# A nanobody against dynein light chain roadblock-type 2

The target, dynein light chain roadblock-type 2 from Cyprinodon: MDGVEETLKRIESNASVAGTIVLNSEGVPIRSSFDSGTSSRYGREVSEITALARSAVRDLDPQNDLQLLCIRFNKREIIIGAENNCLLIVFKNLPE

The starting nanobody: QVQLVESGGGSAQPGGSLRLSCAVSGSNFRINSMGWFRQAPGKQRELVARIFSATGYINYADSVKGRFTISRDNGWNTVYLQSNSLKPEDSAVYYCNVVLQPGEGGPGDQYWGQGTQVTVSS

Computed backbone of the complex, before any changes:
Amino acid sequence: MDGVEETLKRIESNASVAGTIVLNSEGVPIRSSFDSGTSSRYGREVSEITALARSAVRDLDPQNDLQLLCIRFNKREIIIGAENNCLLIVFKNLPE
Amino acid sequence: QVQLVESGGGSAQPGGSLRLSCAVSGSNFRINSMGWFRQAPGKQRELVARIFSATGYINYADSVKGRFTISRDNGWNTVYLQSNSLKPEDSAVYYCNVVLQPGEGGPGDQYWGQGTQVTVSS
């Protein structure tokens, strides 16, 4: 809890970070810098993609689990970290 | 599209105070976050304070906690920085930053002001 808060503060201090979302193991936002509607929509979409990526990793090596997923597109980046049965999602606008 | 105009900068003595303002103008915008960053000569731009509209969460840099207070008007058209107990190391160009609410497909756009100089004499 406290370590997560300090990590989020550090991430959100970067001007390129538009916001963050923390999802629990059921894909429900439990902390977010966005409004509730945006958080739910982004959380559902990320949960679905992450579940597929996790399944692929486990099919390739059943003794491993997904740790990080990065989706980069057209001046935007979504970084998804898996830790302690939660997902930390960082949304970035990349003007540079 | 939005435009940002900072004001309130200037000179202060150590221990003094300044109040910075940033007026946000434009059409059809909704704020996700507002904040202040600063840049001293030869250094990288660093966070001073940032407030998120959906939650009211405020992130202060450790170096300004207890001395600076960020606030905003009810309509999110102006963000303020009350800078108390100023030190020479607070001397920098202060930039207003705004991130708009995300659109249907992604994170919202980011905007910067032109900057306002704060100089604290030694």
């Amino acid at each position: 809890m406290d370590g997560v808060e300090e990590t989020l503060k550090r991430i959100e201090s970067n001007a390129s970070v538009a916001g963050t979302i923390v999802l629990n193991s059921e894909g429900v936002p439990i902390r977010s810098s966005f409004d509730s509607g945006t958080s739910s929509r982004y959380g559902r979409e990320v949960s679905e993609i992450t579940a597929l990526a996790r399944s692929a990793v486990r099919d390739l090596d059943p003794q491993n689990d997904l740790q990080l997923l990065c989706i980069r597109f057209n001046k935007r980046e979504i970084i998804i970290g898996a830790e302690n049965n939660c997902l930390l999602i960082v949304f970035k606008n990349l003007p540079e | 599209q939005v435009q940002l105009v900072e004001s309130g900068g200037g000179s202060a003595q150590p221990g003094g105070s300044l109040r910075l303002s940033c007026a946000v103008s434009g059409s059809n915008f909704r704020i996700n976050s507002m904040g202040w960053f600063r840049q001293a000569p030869g250094k990288q731009r660093e966070l001073v304070a940032r407030i998120f509209s959906a939650t009211g969460y405020i992130n202060y840099a450790d170096s300004v906690k207890g001395r600076f207070t960020i606030s905003r008007d009810n309509g999110w058209n102006t963000v303020y920085l009350q800078s108390n107990s100023l030190k020479p190391e607070d001397s920098a160009v202060y930039y207003c930053n705004v991130v708009l609410q995300p659109g249907e497909g992604g994170p919202g756009d980011q905007y910067w002001g032109q900057g306002t100089q704060v100089t604290v004499s030694s």

The binder's framework and CDR2 meet a target helix bearing Lys9, Glu12 and Ser13. CDR1 and CDR3 reach the target's Ala15, Ala18 and Phe34, and CDR3 continues to its Tyr42, Phe91 and Asn93.

Every structure and outcome here is computed, and none is measured. Numbering is sequential along each chain, with no antibody scheme. Each mutant is built on the incumbent, the best design so far. Mutated residues are always the binder's, and the partners they touch are the target's.

## G105A

Q: Gly105 in CDR3 has no steady partner. Does G105A compromise predicted binding?

A: No, it matches the incumbent, which stays. The new methyl only grazes Phe73, probably burying too little to matter.

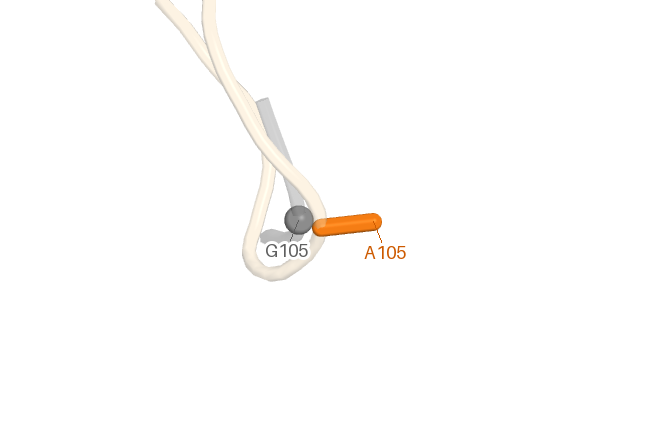
G105A, with no target residue near enough to draw; close-ups show old side chains in gray, new ones in orange and target residues in blue. In every panel, a dashed line is a polar contact in that particular model; the discussion ignores those that don't recur across predictions.

## F52Y/N59D/Q101N

Q: In CDR2, Phe52 rests on Glu12 and Ser33, and Asn59 hydrogen-bonds to the Lys9 backbone. Gln101 in CDR3 brushes Asp35. How should this mutant rank in predicted binding?

A: Below the incumbent. No reliable pose emerges, so contacts cannot explain the loss or single out a mutation.

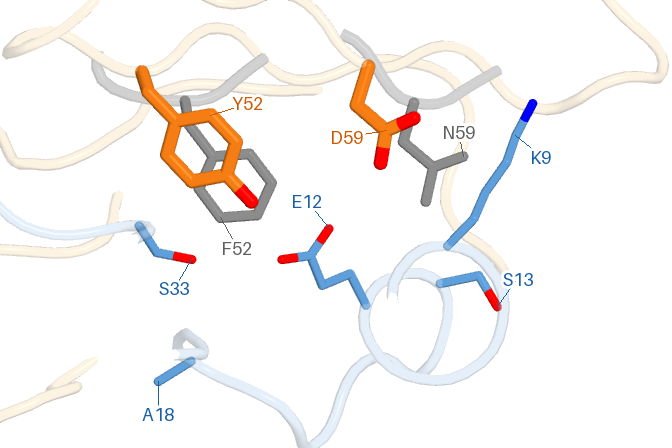
F52Y and N59D, with target Lys9, Glu12, Ser13, Ala18 and Ser33.

## G106N

Q: The backbone of CDR3's Gly106 hydrogen-bonds to Tyr42. Would G106N tighten or loosen the modelled grip?

A: Neither, likely. Asn106 finds no lasting partner, which suggests that hydrogen bond is dispensable.

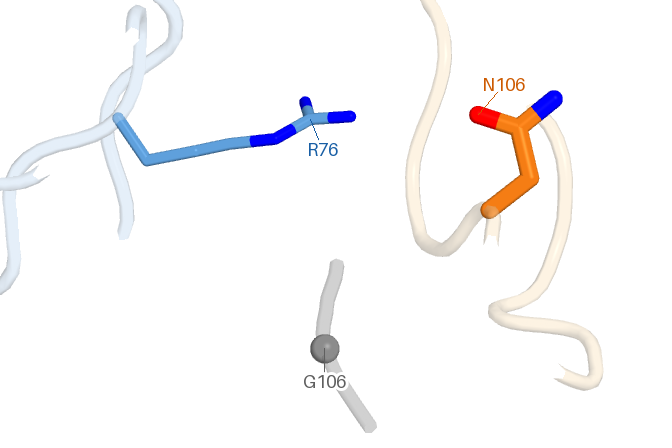
G106N near target Arg76, with the old binder laid onto the new pose.

## F52Y/Y57R/Q110M

Q: Phe52 lies against Glu12 and Ser33, its CDR2 neighbour Tyr57 skims Lys9, Glu12 and Arg31, and CDR3's Gln110 hydrogen-bonds to the Ala15 backbone. Say we engineer all three mutations. Predicted gain, loss or no real change?

A: Gain, and this becomes the incumbent. Tyr52 hydrogen-bonds to Glu12, Arg57 forms a salt bridge with it despite nearby Arg31, and Met110 settles on Ala18 and Asn93. Pairing the acid and covering a nonpolar spot could both help, but credit cannot be divided.

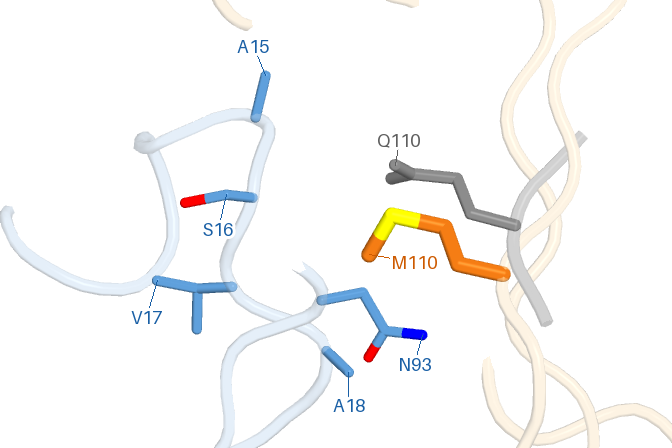
Q110M, with target Ala15, Ser16, Val17, Ala18 and Asn93.

## Y52H

Q: Tyr52 now bonds to Glu12 and leans on Ser33. Does Y52H compromise predicted binding?

A: Yes. Histidine hardly reaches either partner, so the shorter side chain probably forfeits both packing and the hydrogen bond.

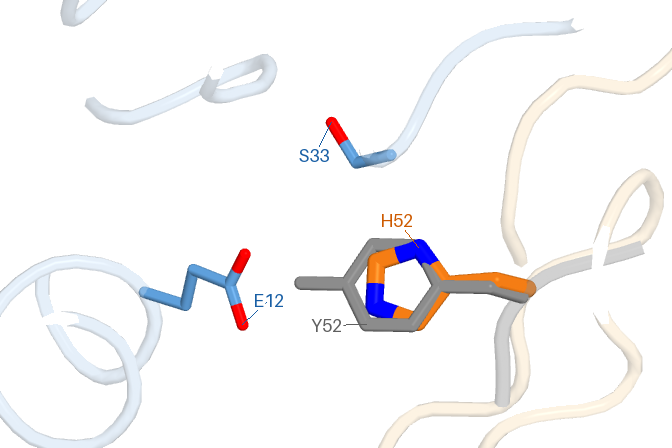
Y52H, with target Glu12 and Ser33.

## L100V/P102F/E104G

Q: In CDR3, Leu100 has no steady partner, Pro102 sits on Phe34, Thr38 and Tyr42, and Glu104 grazes Arg41. Where should this mutant rank in predicted binding?

A: Above the incumbent, which it replaces. None of the new residues holds a steady contact, but the binder gains hydrogen bonds from Gln101 to Thr38, Arg50 to the Val17 backbone, and the Gly108 backbone to Arg76, which Pro107 stops bonding. The benefit may come from a rearranged loop.

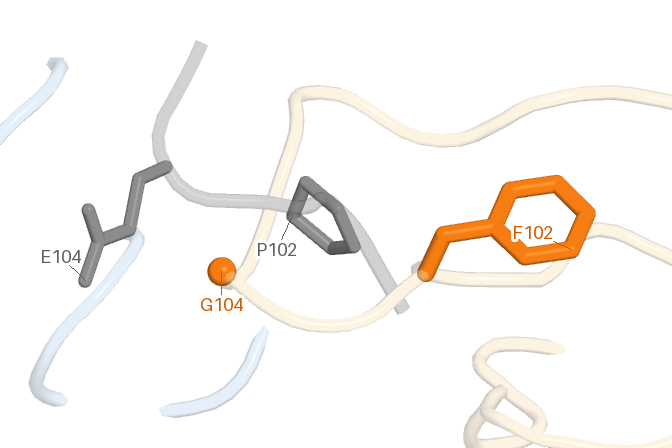
P102F and E104G, with the old binder laid onto the new pose and no target residue near enough to draw.

## N59P

Q: Asn59 at this point only skims Lys9, Glu12 and Ser13. Would N59P tighten or loosen the modelled grip?

A: Loosen it. Pro59 presses on Glu12, and although other contacts appear, the binder's Arg50 loses its bond to that residue's backbone and CDR3 loses contacts with Thr38 and Tyr42. Proline's rigid ring may distort CDR2 and shift the pose.

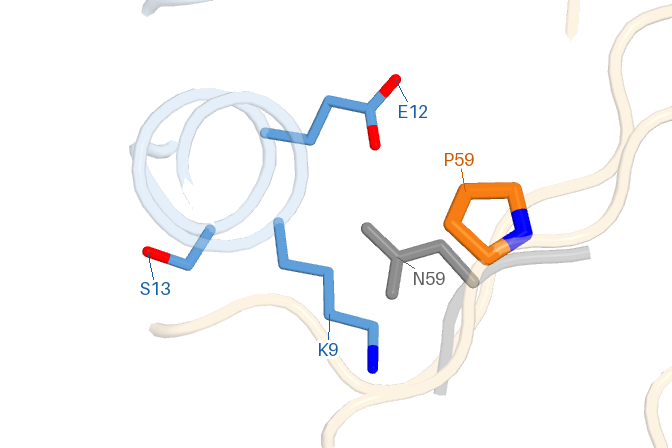
N59P, with target Lys9, Glu12 and Ser13.

## R50T/G108V/D109K

Q: CDR2's Arg50 bonds to the backbones of Glu12 and Val17. In CDR3, the Gly108 backbone bonds to Arg76 and Asn93, and Asp109 pairs with Arg76. With all three mutated, is the prediction gain, loss or no real change?

A: A large loss. Val108 finds Phe34 and Tyr42, but Thr50 holds nothing, and Lys109 puts a positive charge beside Arg76. Lost hydrogen bonds and repulsion are both plausible causes.

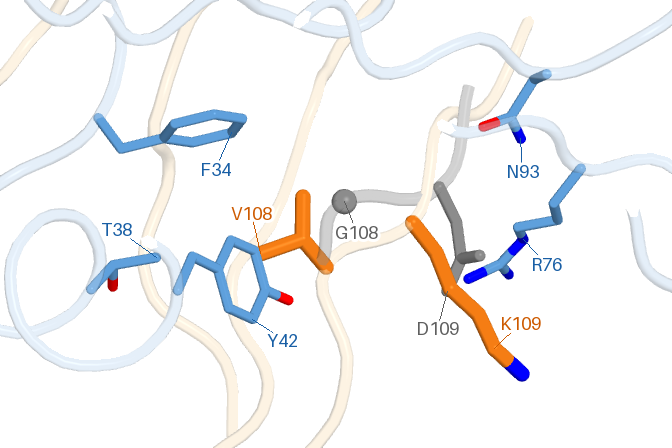
G108V and D109K, with target Phe34, Thr38, Tyr42, Arg76 and Asn93.

## T55I/R57H/G106I

Q: CDR2's Thr55 brushes Ser32, Arg57 pairs with Glu12, and Gly106 bonds to Tyr42. Does this mutant compromise predicted binding?

A: No, it matches the incumbent. Ile55 still only brushes Ser32, His57 gives up the salt bridge, and Ile106 lies against Tyr42 and Phe73. Gains and losses may cancel, or each may be small.

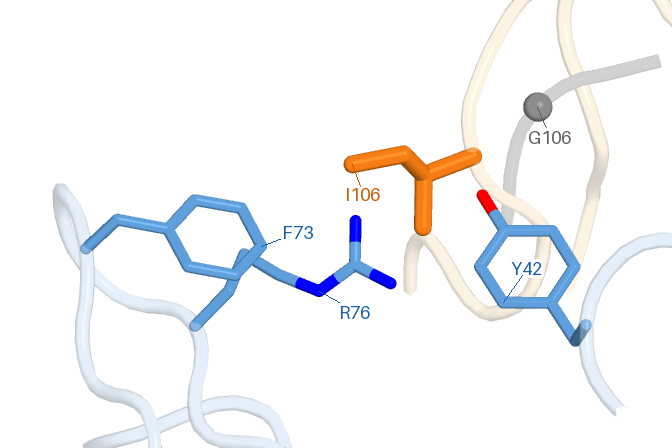
G106I, with target Tyr42, Phe73 and Arg76.

## V99Y

Q: Val99 in CDR3 rests on Ala18. How should V99Y rank in predicted binding?

A: Far below the incumbent. Tyrosine adds contact with Phe34, but the binder's Gly106 and Pro107 let go of Tyr42, and Gly108 of Asn93. The ring is probably too bulky here and displaces the loop.

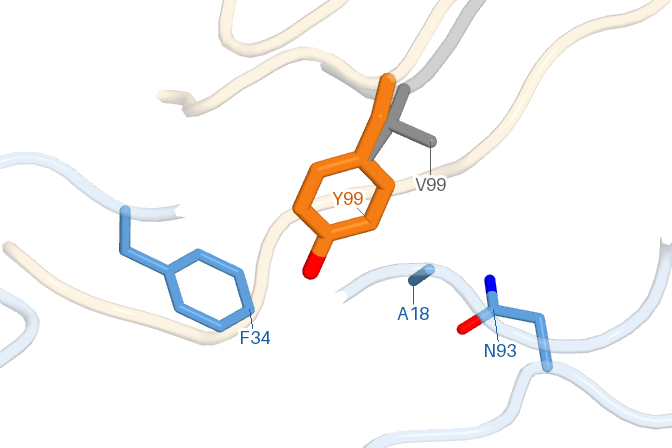
V99Y, with target Ala18, Phe34 and Asn93.

## G106W

Q: Gly106 still offers Tyr42 just a backbone hydrogen bond. Would G106W tighten or loosen the modelled grip?

A: Tighten it, giving a new incumbent. The indole nestles against Phe73, Arg76, Ile78 and Phe91, and the binder's Gly104 backbone gains a bond to Arg41. A broad ring likely covers this largely hydrophobic strand surface as asparagine and isoleucine cannot.

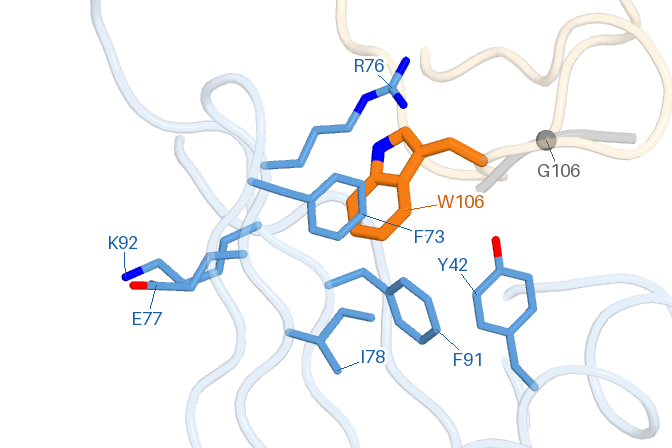
G106W, with target Tyr42, Phe73, Arg76, Glu77, Ile78, Phe91 and Lys92.

## R30H/Q101H/W106Y

Q: CDR1's Arg30 pairs with Asp35, both it and Gln101 bond to Thr38, and Trp106 covers the strand patch. Say we make these three mutations. Predicted gain, loss or no real change?

A: No real change. The histidines barely reach Asp35 and Thr38, while Tyr106 keeps all four packing partners and bonds to the backbones of Glu77 and Lys92. Tyrosine seems a workable substitute, perhaps offsetting the lost polar contacts.

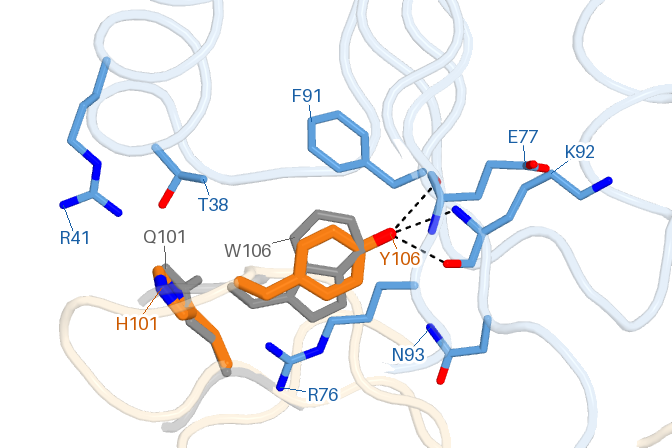
W106Y and Q101H, with target Thr38, Arg41, Arg76, Glu77, Phe91, Lys92 and Asn93.

## N32L/Y52F/M110A

Q: CDR1's Asn32 touches Phe34, Tyr52 bonds to Glu12, and Met110 spans Ser16, Val17, Ala18 and Asn93. Does this mutant compromise predicted binding?

A: Yes, severely. Leu32 keeps Phe34, but Phe52 lacks the hydroxyl for Glu12, and Ala110 scarcely reaches Asn93. Losing methionine's packing and tyrosine's bond probably matters, though neither is isolated.

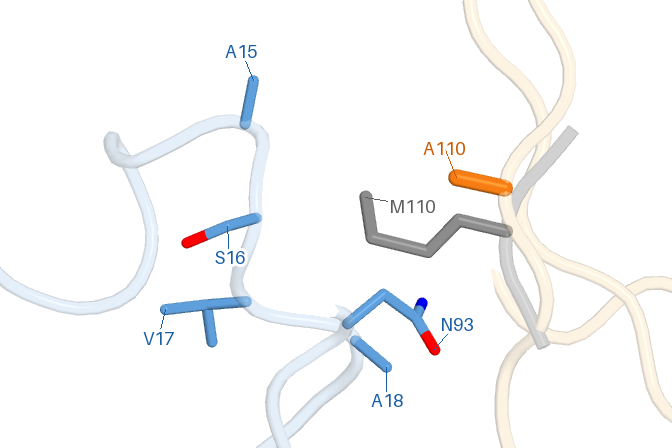
M110A, with target Ala15, Ser16, Val17, Ala18 and Asn93.

## S33R

Q: The binder's Ser33, in CDR1, grazes Ala18. Where should S33R rank in predicted binding?

A: Below the incumbent. Arg33 lies on Ala18 and takes over the Val17 backbone bond from the binder's Arg50, which forms a salt bridge with Glu12. The contacts don't explain the loss, though two arginines may crowd each other.

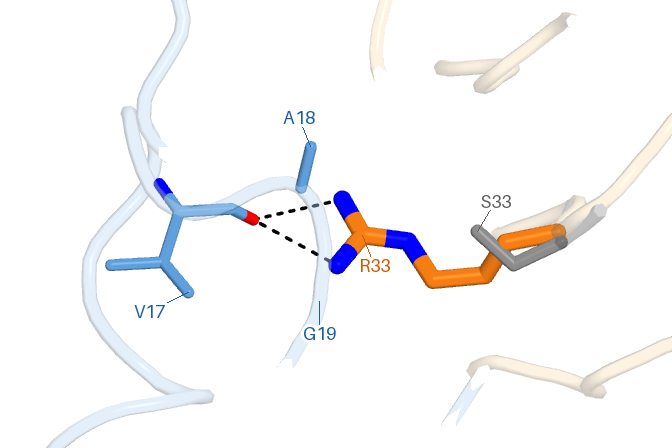
S33R, with target Val17, Ala18 and Gly19.

## S33A

Q: Would S33A, at the same serine beside Ala18, tighten or loosen the modelled grip?

A: Neither, likely. Ala33 has no steady partner, and the binder's Arg50 drops its Glu12 backbone bond at no evident cost. Small size seems to matter more here than the hydroxyl.

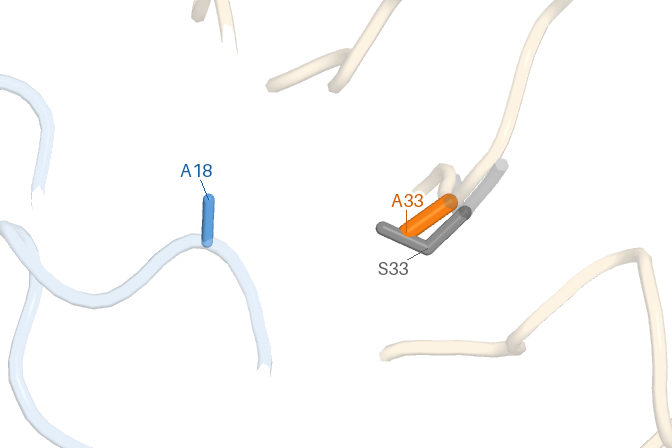
S33A, with target Ala18.

## R30Y/S33D/M110S

Q: Arg30 holds Asp35 and Thr38, the binder's Ser33 borders Ala18, and Met110 covers Ser16 through Ala18 and Asn93. Mutating all three, should we predict gain, loss or no real change?

A: A large loss. With no trustworthy pose, the cause is uncertain, although shrinking residue 110 again accompanies a steep drop.

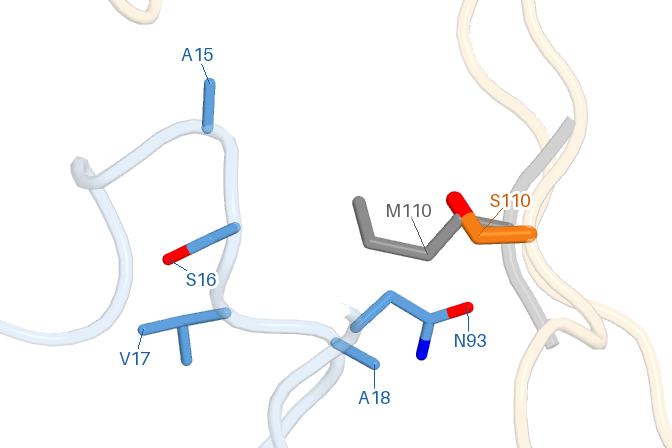
M110S laid onto the earlier design's pose, with target Ala15, Ser16, Val17, Ala18 and Asn93.

## I31V/S53A/T55E

Q: Ile31 in CDR1 and Ser53 in CDR2 lack steady partners, and Thr55 brushes Ser32. Does this mutant compromise predicted binding?

A: No, it matches the incumbent. Val31 and Ala53 remain unengaged, and Glu55 merely skims Arg31 and Ser32. These positions look peripheral.

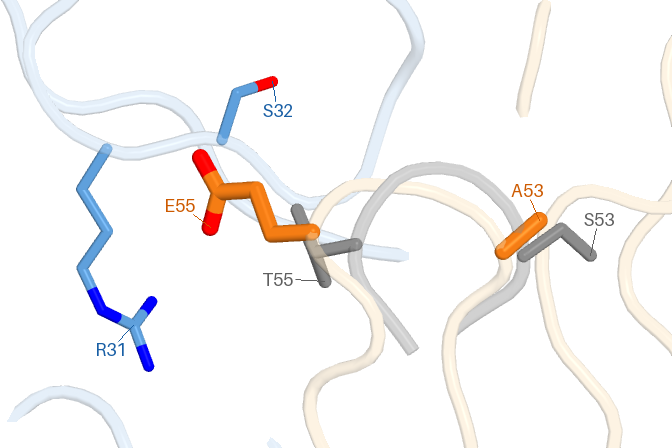
T55E and S53A, with target Arg31 and Ser32.

## Y52F/W106F/M110R

Q: Tyr52 bonds to Glu12, Trp106 covers the strand patch, and Met110 lies along Ser16 through Ala18 and Asn93. How should this mutant rank in predicted binding?

A: Below the incumbent. Phe106 keeps the same partners, and Arg110 retains most of methionine's while bonding to the Ala15 backbone. Phe52 loses the Glu12 bond, though the binder's Asn59 gains one. The missing hydroxyl, smaller ring or added charge could each be responsible.

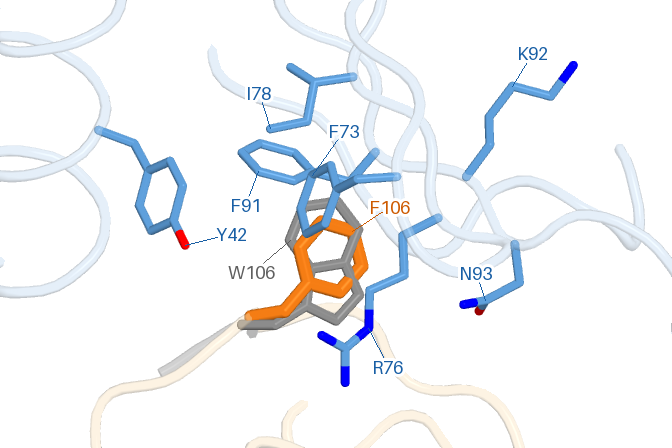
W106F, with target Tyr42, Phe73, Arg76, Ile78, Phe91, Lys92 and Asn93.

## N59S

Q: Asn59 now rests against Lys9. Would N59S tighten or loosen the modelled grip?

A: Neither, likely. Serine hardly touches Lys9, but the binder's Tyr60 backbone and Asp62 engage it instead, perhaps compensating.

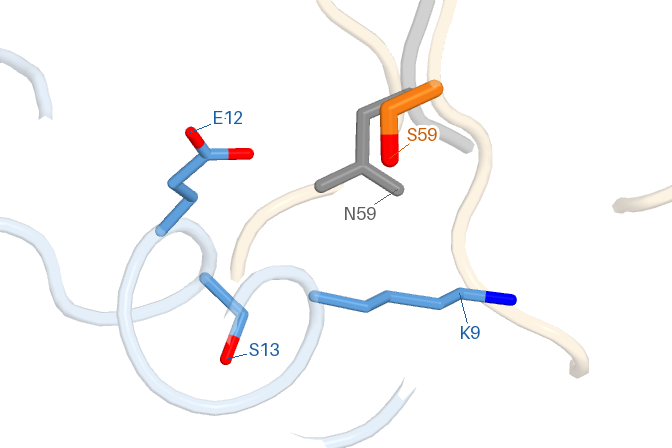
N59S, with target Lys9, Glu12 and Ser13.

## What this target wants

The best design carries F52Y/Y57R/Q110M, L100V/P102F/E104G and G106W, and is predicted to bind far better than the start.

Its sequence: QVQLVESGGGSAQPGGSLRLSCAVSGSNFRINSMGWFRQAPGKQRELVARIYSATGRINYADSVKGRFTISRDNGWNTVYLQSNSLKPEDSAVYYCNVVVQFGGGWPGDMYWGQGTQVTVSS

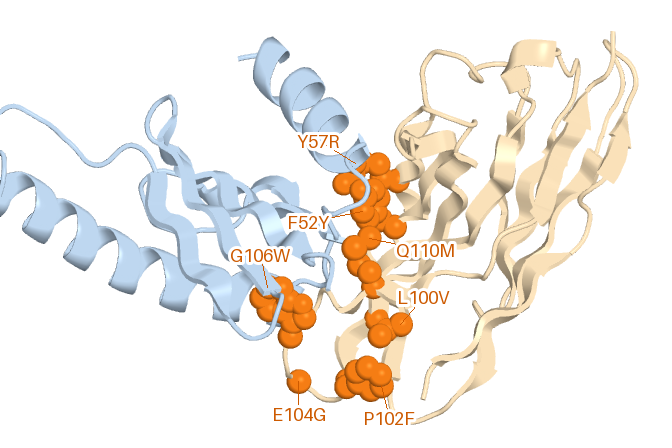
The final complex, with the target pale blue, the binder pale orange and side chains that differ from the start as orange spheres.

The predictions favor a large aromatic at binder position 106, tryptophan or possibly tyrosine, over the target's Phe73, Ile78 and Phe91. They favor tyrosine at 52, reaching the target's Glu12, and a long side chain such as methionine at 110, over its Ala18 and Asn93, although 110 is never mutated alone.

Around these, the preferred design keeps binder Arg50 against the target backbone, Asp109 opposite target Arg76, and Pro107 on target Phe34 and Tyr42. Binder Arg57 pairs with target Glu12 but may be replaceable, and binder positions 31, 53, 55 and 105 appear tolerant.

The predictions favor keeping binder positions 33 and 99 compact and avoiding histidine at 52 or proline at 59. On the weaker evidence of combined mutations, they also disfavor phenylalanine at 52, a short residue at 110 and a positive charge at 109.